# Reading the interface between a nanobody and a MoaD/ThiS family protein

The starting design is a 116-residue nanobody (VHH) modelled against a MoaD/ThiS family protein from the Terrabacteria group.

Target: MAVTVYVASVIQRAVGDQKQLEAEGSTIAELIDDLESRYPGFRAQVSDESGALHRFVNVYLNDEDVRYLQGTGTALSEGDSVSFLPALAGGR

Starting nanobody: EVQLQASGGGLVQAGGSLRLSCAASRSLSDFYASGWYRQAPGKQRELVASIILRKNTDYPDSVKGRFAISRDNAENTVYLQMNSLKPEDTAVYYCNTVNFDDEQFWGQGTQVTVSS

Computed backbone of the complex, before any changes:
């Protein structure tokens, strides 16, 4: 599945200072694998050692927080948008 | 250089409503987050509403159910609908936005005064 990826903050440095890029995957986890293969170090910016998303990173699929879906196992469709954003809610 | 213009404040009786506007000088698509804050005399500035992307809203318990934040990309404007206003809501209200480089931009305040 081809998707558009948006990234903010320090995550941009892991993808060559880009704010928007194209990537592929059938799930969020596969999308992260695709980005890691092309930008070594990307996974470390968004995941911990266990493969779970860092608590200071929120991932949105078409404006839906994936924590309220299937997390990294959330399925993707052609033309979806995925955003990797810092966790700002709660007054950080 | 981003400029935010907050407006819509005023004097209102308890139980009333106001709608604040925050007009941006740049397209709202340049920002992933927006928020409204308030500061009463002698108190610290506090967040009262936030919106991430187009629909992910959050509110502190003190205003939840009474305040609603929204954004209108066509007008480059973020709104705060305030209902069931209380004297404790009296404050200067400020809007802000956060771009994808995590730079924050702040509007000038607009005074909201709720009489008992």
């Amino acid at each position: 599945m081809a998707v558009t990826v948006y990234v903010a903050s320090v995550i941009q440095r892991a993808v060559g200072d880009q704010k928007q890029l194209e990537a592929e995957g059938s799930t969020i986890a596969e999308l992260i694998d695709d980005l890691e293969s092309r930008y070594p170090g990307f996974r470390a910016q968004v995941s911990d050692e266990s493969g779970a998303l860092h608590r200071f990173v929120n991932v949105y699929l078409n404006d839906e927080d994936v924590r309220y879906l299937q997390g990294t196992g959330t399925a993707l469709s052609e033309g979806d948008s995925v955003s990797f954003l810092p966790a700002l809610a709660g007054g950080r | 250089e981003v400029q935010l213009q907050a407006s819509g404040g005023g004097l209102v009786q308890a139980g009333g409503s106001l709608r604040l506007s925050c007009a941006a000088s740049r397209s709202l698509s340049d920002f992933y987050a927006s928020g409204w804050y308030r500061q009463a005399p002698g108190k610290q500035r506090e967040l009262v509403a936030s919106i991430i992307l187009r629909k992910n809203t959050d509110y502190p318990d003190s205003v939840k159910g009474r305040f609603a934040i929204s954004r209108d990309n066509a007008e480059n404007t973020v709104y705060l609908q305030m209902n069931s206003l209380k004297p404790e809501d009296t404050a200067v209200y400020y809007c802000n936005t956060v771009n994808f480089d995590d730079e924050q931009f702040w509007g000038q305040g607009t005074q909201v005064t709720v009489s008992s």

Every structure and binding verdict here is computed rather than measured. Numbering is sequential along each chain, not an antibody scheme.

In the binder's CDR1, Tyr32 lies against target Leu85, Pro86 and Leu88. CDR2 residues 52 to 56 cover target Tyr60, Leu85 and the acidic loop carrying Asp63 and Glu64. CDR3 residues 100 to 102 reach target Ser9, Gln12, Lys19 and Leu85.

Each design is built on and compared with the template, meaning the best design so far.

## Ile52Val, Lys55Tyr and Asp101Glu

Ile52 touches target Tyr60, Lys55 meets target Asp63 and salt-bridges Glu64, and Asp101 pairs with target Lys19. The swaps together are favored by the calculation and become the template.

Val52 keeps target Tyr60, Tyr55 rests on target Asp63, and Glu101 hydrogen-bonds to target Gln12. Both salt bridges go, so they seem dispensable, though no single swap can take the credit.

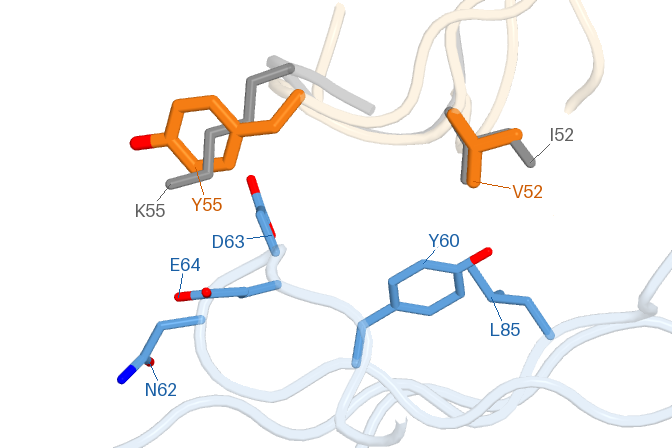
Lys55Tyr and Ile52Val near target Tyr60, Asp63 and Glu64, with old side chains gray, new ones orange and target residues blue. In every panel, a dashed line is a polar contact in that particular model; the text counts only contacts that most of the models share.

## Phe100Met

Phe100 sits against target Ala8, Lys19 and Leu85, while its backbone hydrogen-bonds to target Ser9 and Gln12. The methionine design is expected to be a weaker binder.

Met100 gains target Tyr6 and Val7 but loses Lys19 and the Gln12 bond. A flexible chain may hold this loop less well than a flat ring.

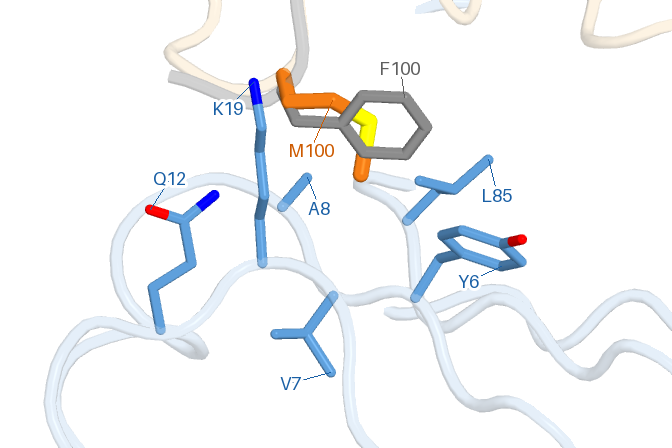
Phe100Met among target Tyr6, Val7, Ala8 and Leu85.

## Tyr55Asp

Tyr55 leans on target Asp63. Aspartate here is predicted to destabilize the complex greatly.

Asp55 only grazes that residue. Losing the ring and placing a negative charge beside an acidic loop probably both hurt.

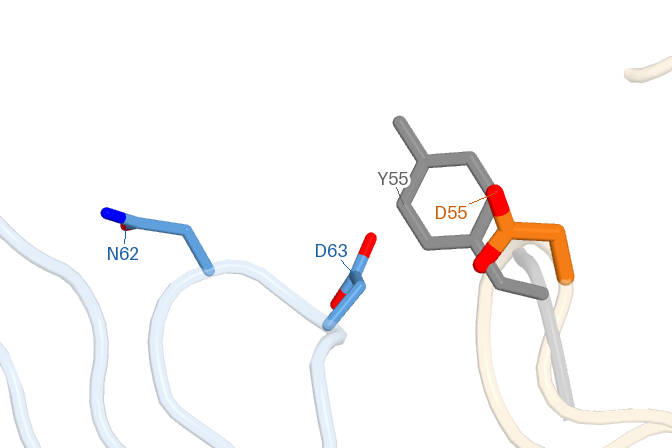
Tyr55Asp beside target Asn62 and Asp63.

## Phe100Asp

This swap replaces the ring touching target Ala8, Lys19 and Leu85 with a short acid. The calculation strongly disfavors it.

No reliable binding arrangement emerges, so new contacts are unknown. Burying a carboxylate against alanine and leucine would plausibly be costly.

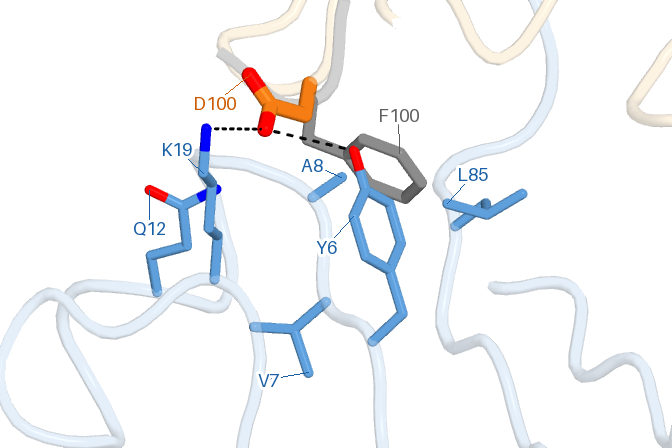
Phe100Asp with target Ala8, Lys19 and Leu85.

## Leu53Arg, Tyr55Asp and Asn56Leu

Leu53 contacts target Tyr60, Asp63 and Leu85, and Tyr55 shares Asp63. Asn56 touches target Tyr60 and hydrogen-bonds to the Asp63 backbone. The combination is computed to be highly unfavorable.

The model cannot place this binder with confidence. Tyr55Asp is already damaging alone, so the other swaps cannot be judged separately.

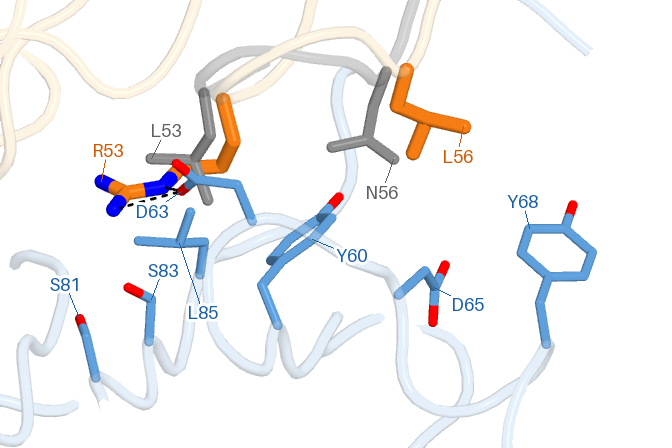
Leu53Arg and Asn56Leu near target Tyr60, Asp63 and Leu85.

## Leu53His, Phe100Tyr and Asp102Glu

Leu53 and Phe100 both reach target Leu85, among their other contacts, while Asp102 hydrogen-bonds to target Ser9. By the model, this design is far less likely to bind.

Its position on the target is uncertain, leaving no contacts to show which swap is responsible.

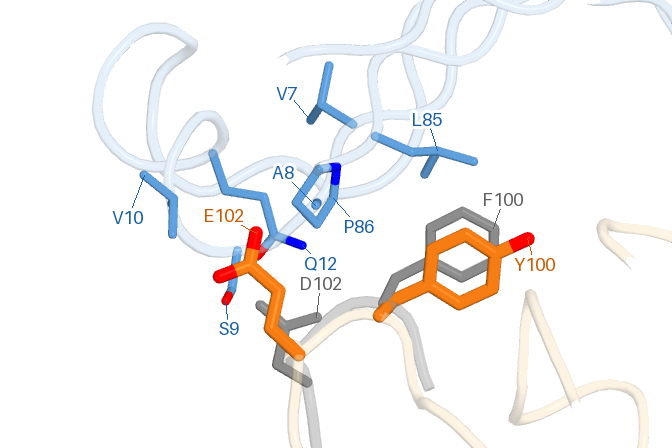
Phe100Tyr and Asp102Glu around target Ala8, Ser9 and Gln12.

## Arg54Lys, Tyr55Arg and Phe100Trp

Arg54 salt-bridges target Asp63, Tyr55 rests on the same residue, and Phe100 covers target Ala8, Lys19 and Leu85. These swaps are predicted to destabilize the complex.

Lys54 stays in contact without the salt bridge, and Arg55 finds no lasting partner. Trp100 keeps the old contacts and adds target Tyr6 and Val7. The CDR2 losses may outweigh that gain, or tryptophan may itself fit less well.

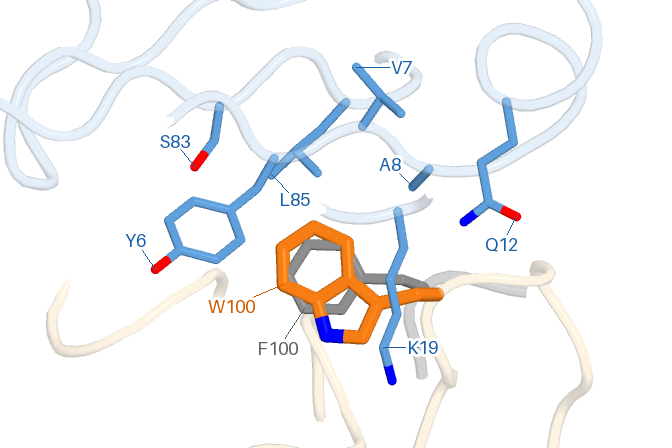
Phe100Trp among target Tyr6, Val7, Ala8, Lys19 and Leu85.

## Val52Ile, Glu101Asp and Gln104Glu

Val52 touches target Tyr60, Glu101 bonds to target Gln12, and Gln104 has no consistent partner. The result is expected to be a weaker binder.

Ile52 adds target Leu88, Asp101 trades the Gln12 bond for a salt bridge to target Lys19, and Glu104 remains unengaged. That trade or the extra negative charge could be responsible, but neither is isolated.

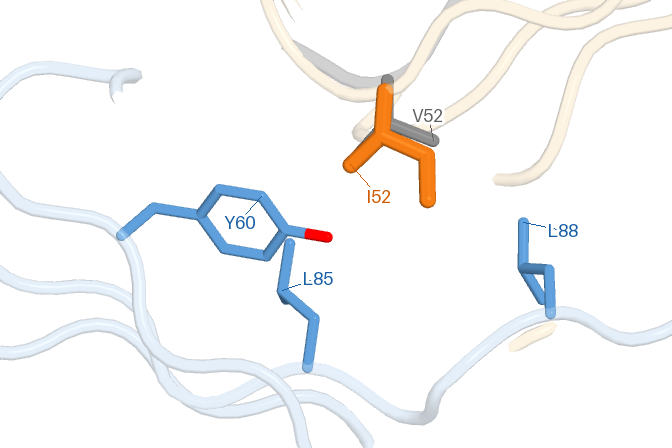
Val52Ile beside target Tyr60, Leu85 and Leu88.

## Asn56Tyr

Asn56 lies against target Tyr60 and bonds to the backbone of target Asp63. Tyrosine is strongly disfavored by the calculation.

There is no trustworthy complex to inspect. A small amide probably suits this close approach to the backbone, where a bulky ring could not reproduce the hydrogen bond.

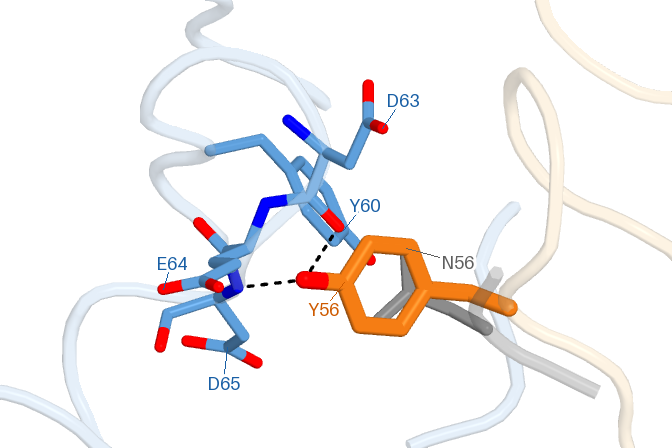
Asn56Tyr near target Tyr60, Asp63 and Asp65.

## Leu53Ser

Leu53 spans target Tyr60, Asp63 and Leu85. With serine, the model finds binding much less likely.

The nanobody has no dependable placement. Leucine likely fills a hydrophobic space between target Tyr60 and Leu85 that a small polar side chain leaves open.

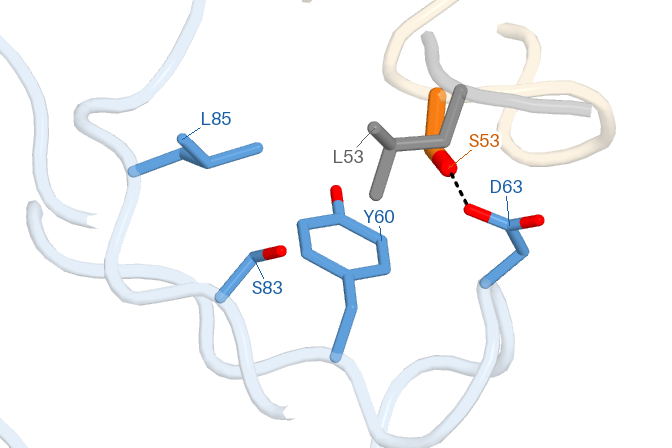
Leu53Ser with target Tyr60, Asp63 and Leu85.

## Val52Met, Asn56Tyr and Phe100Arg

Val52 and Asn56 share target Tyr60, and Phe100 meets target Ala8, Lys19 and Leu85. This set is computed to be very unfavorable.

The modelled complex is too uncertain to read. Asn56Tyr alone could account for the drop.

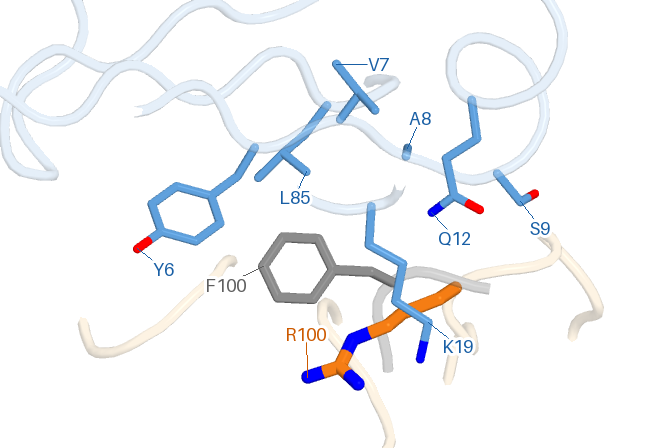
Phe100Arg near target Ala8, Lys19 and Leu85.

## Tyr32Val, Asp58Ser and Asp102Pro

In the template, Tyr32 covers target Ala8, Leu85 and Pro86, Asp58 makes no regular contact, and Asp102 bonds to target Ser9. A much weaker binder is expected.

No convincing arrangement appears. Valine may cover too little hydrophobic surface, and proline may distort CDR3, but these effects cannot be separated.

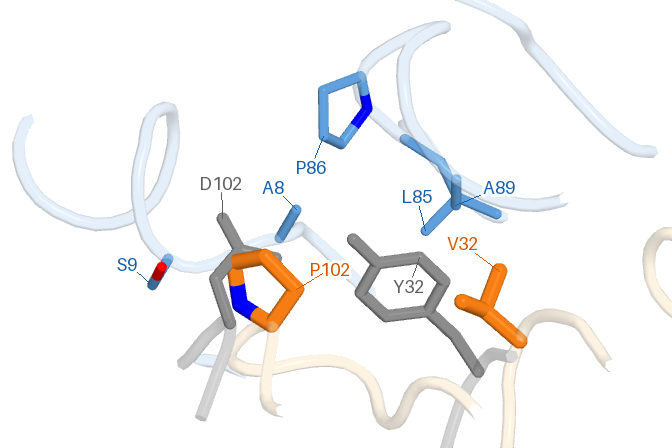
Tyr32Val and Asp102Pro around target Ser9, Leu85 and Pro86.

## Phe100Tyr

This swap adds a hydroxyl to the ring lying against target Ala8, Lys19 and Leu85. It is predicted to stabilize the complex and joins the template.

Tyr100 keeps the same partners and both backbone hydrogen bonds, so contacts do not explain the gain. Perhaps the hydroxyl suits a partly exposed edge. The earlier loss with this swap now points toward its companions, Leu53His and Asp102Glu.

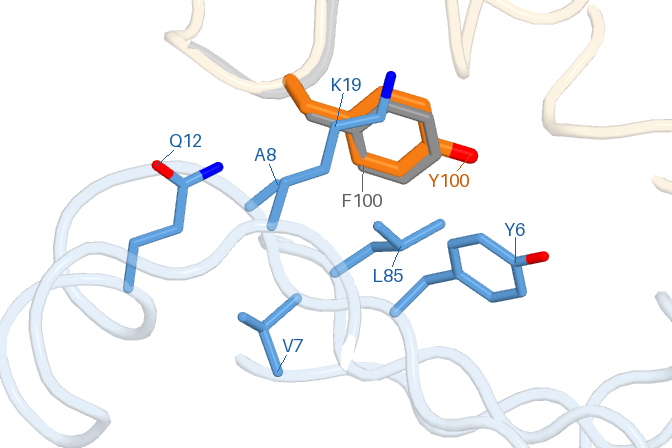
Phe100Tyr among target Ala8, Gln12, Lys19 and Leu85.

## Tyr100Arg

Tyr100 now occupies the patch formed by target Ala8, Lys19 and Leu85. The calculation heavily disfavors arginine there.

Arg100 retains both backbone bonds but leaves that patch for target Tyr6, while binder Glu101 gains a salt bridge to target Lys19. These polar links apparently cannot replace the ring's packing.

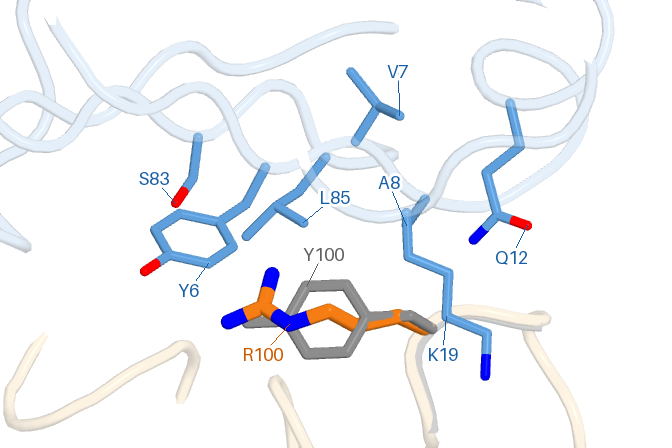
Tyr100Arg with target Tyr6, Ala8, Lys19 and Leu85.

## Val52Ile

Val52 rests on target Tyr60. Isoleucine is computed to be about neutral, so the template keeps valine.

Ile52 touches the same residue, suggesting that either branched side chain suffices. The earlier loss involving Val52Ile therefore more likely comes from Glu101Asp or Gln104Glu.

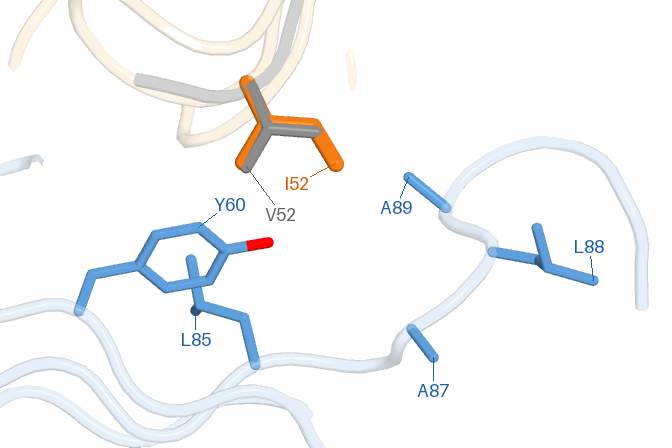
Val52Ile near target Tyr60, Leu85 and Leu88.

## Tyr100Ala

Alanine removes the ring that contacts target Ala8, Lys19 and Leu85. This is predicted to destabilize the complex severely.

The model gives no reliable docking. Since alanine adds no charge, the missing aromatic surface is the likely cause.

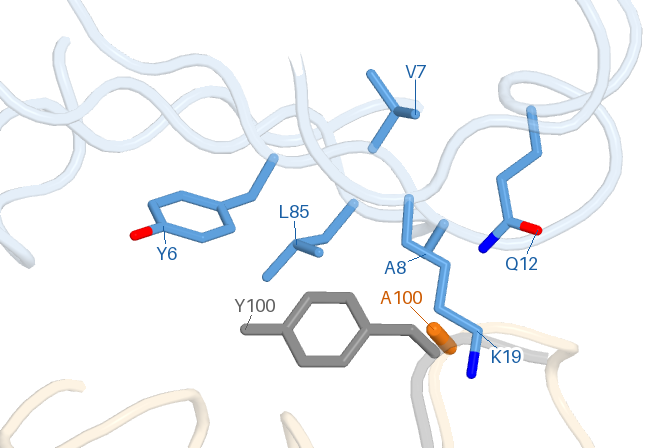
Tyr100Ala beside target Ala8, Lys19 and Leu85.

## Ser29Trp, Asn56Arg and Asp102Gln

Ser29 has no lasting target contact, Asn56 bonds to the backbone of target Asp63, and Asp102 bonds to target Ser9. The design is much less likely to bind, by the model.

Its contacts cannot be read with confidence. Replacing Asn56 is a reasonable suspect, since every design that does so fares badly.

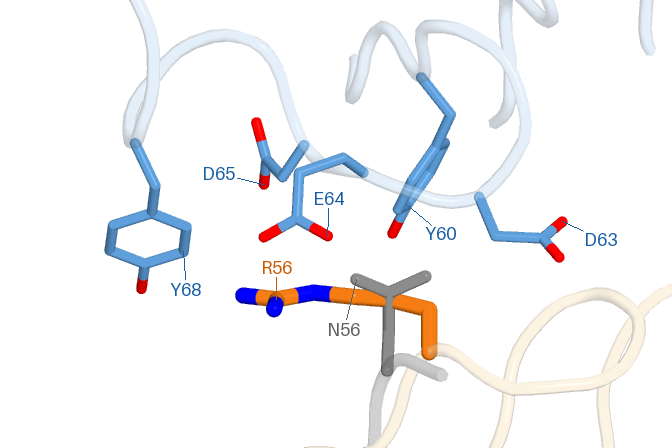
Asn56Arg near target Tyr60, Asp63, Glu64 and Asp65.

## Ala33Tyr, Val98Ile and Gln104Arg

Ala33 just brushes target Leu88, while Val98 and Gln104 have no regular target partners. The calculation favors this combination, which becomes the template.

Tyr33 and Ile98 make no persistent target contact, Arg104 only grazes target Arg92, and binder Asp102 loses its hydrogen bond to target Ser9. The contacts do not explain the improvement, although an indirect effect on loop shape is possible.

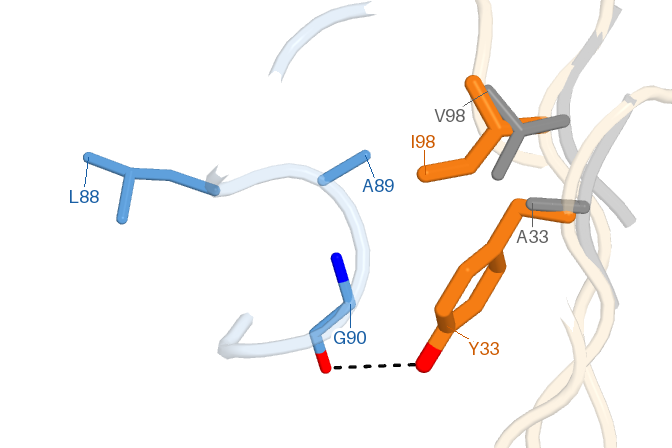
Ala33Tyr and Val98Ile near target Leu88, Ala89 and Gly90.

## The resulting design and what this target wants

That last template is the best overall: EVQLQASGGGLVQAGGSLRLSCAASRSLSDFYYSGWYRQAPGKQRELVASIVLRYNTDYPDSVKGRFAISRDNAENTVYLQMNSLKPEDTAVYYCNTINYEDERFWGQGTQVTVSS

It carries Ala33Tyr, Ile52Val, Lys55Tyr, Val98Ile, Phe100Tyr, Asp101Glu and Gln104Arg, and is expected to be a far stronger binder than the start. Its confidently predicted interface also includes framework Tyr37, which lies against target Arg92 and hydrogen-bonds to its backbone.

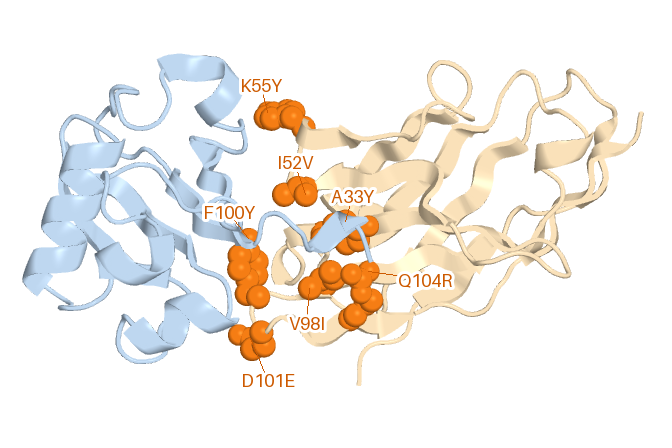
The final complex, with the target pale blue, the binder pale orange and side chains that differ from the start as orange spheres.

The predictions favor an aromatic ring at binder position 100, with tyrosine ahead of phenylalanine, covering target Lys19 and Leu85 while the backbone bonds to target Ser9 and Gln12. In CDR2 they favor hydrophobic Leu53 against target Tyr60 and Leu85, and the small amide of Asn56 against the acidic loop's backbone. Position 55 does much better with tyrosine than aspartate, and position 52 accepts valine or isoleucine.

Binder Tyr32 over target Leu85 and Pro86, and binder Arg54 paired with target Asp63, look worth keeping, though neither is tested alone. The swaps at 33, 98 and 104 are supported only as a group.

The predictions argue against small, charged or flexible side chains at 100, a small polar residue at 53, an acid at 55 and bulk at 56. An added salt bridge or a wider spread of contacts does not by itself mean better predicted binding.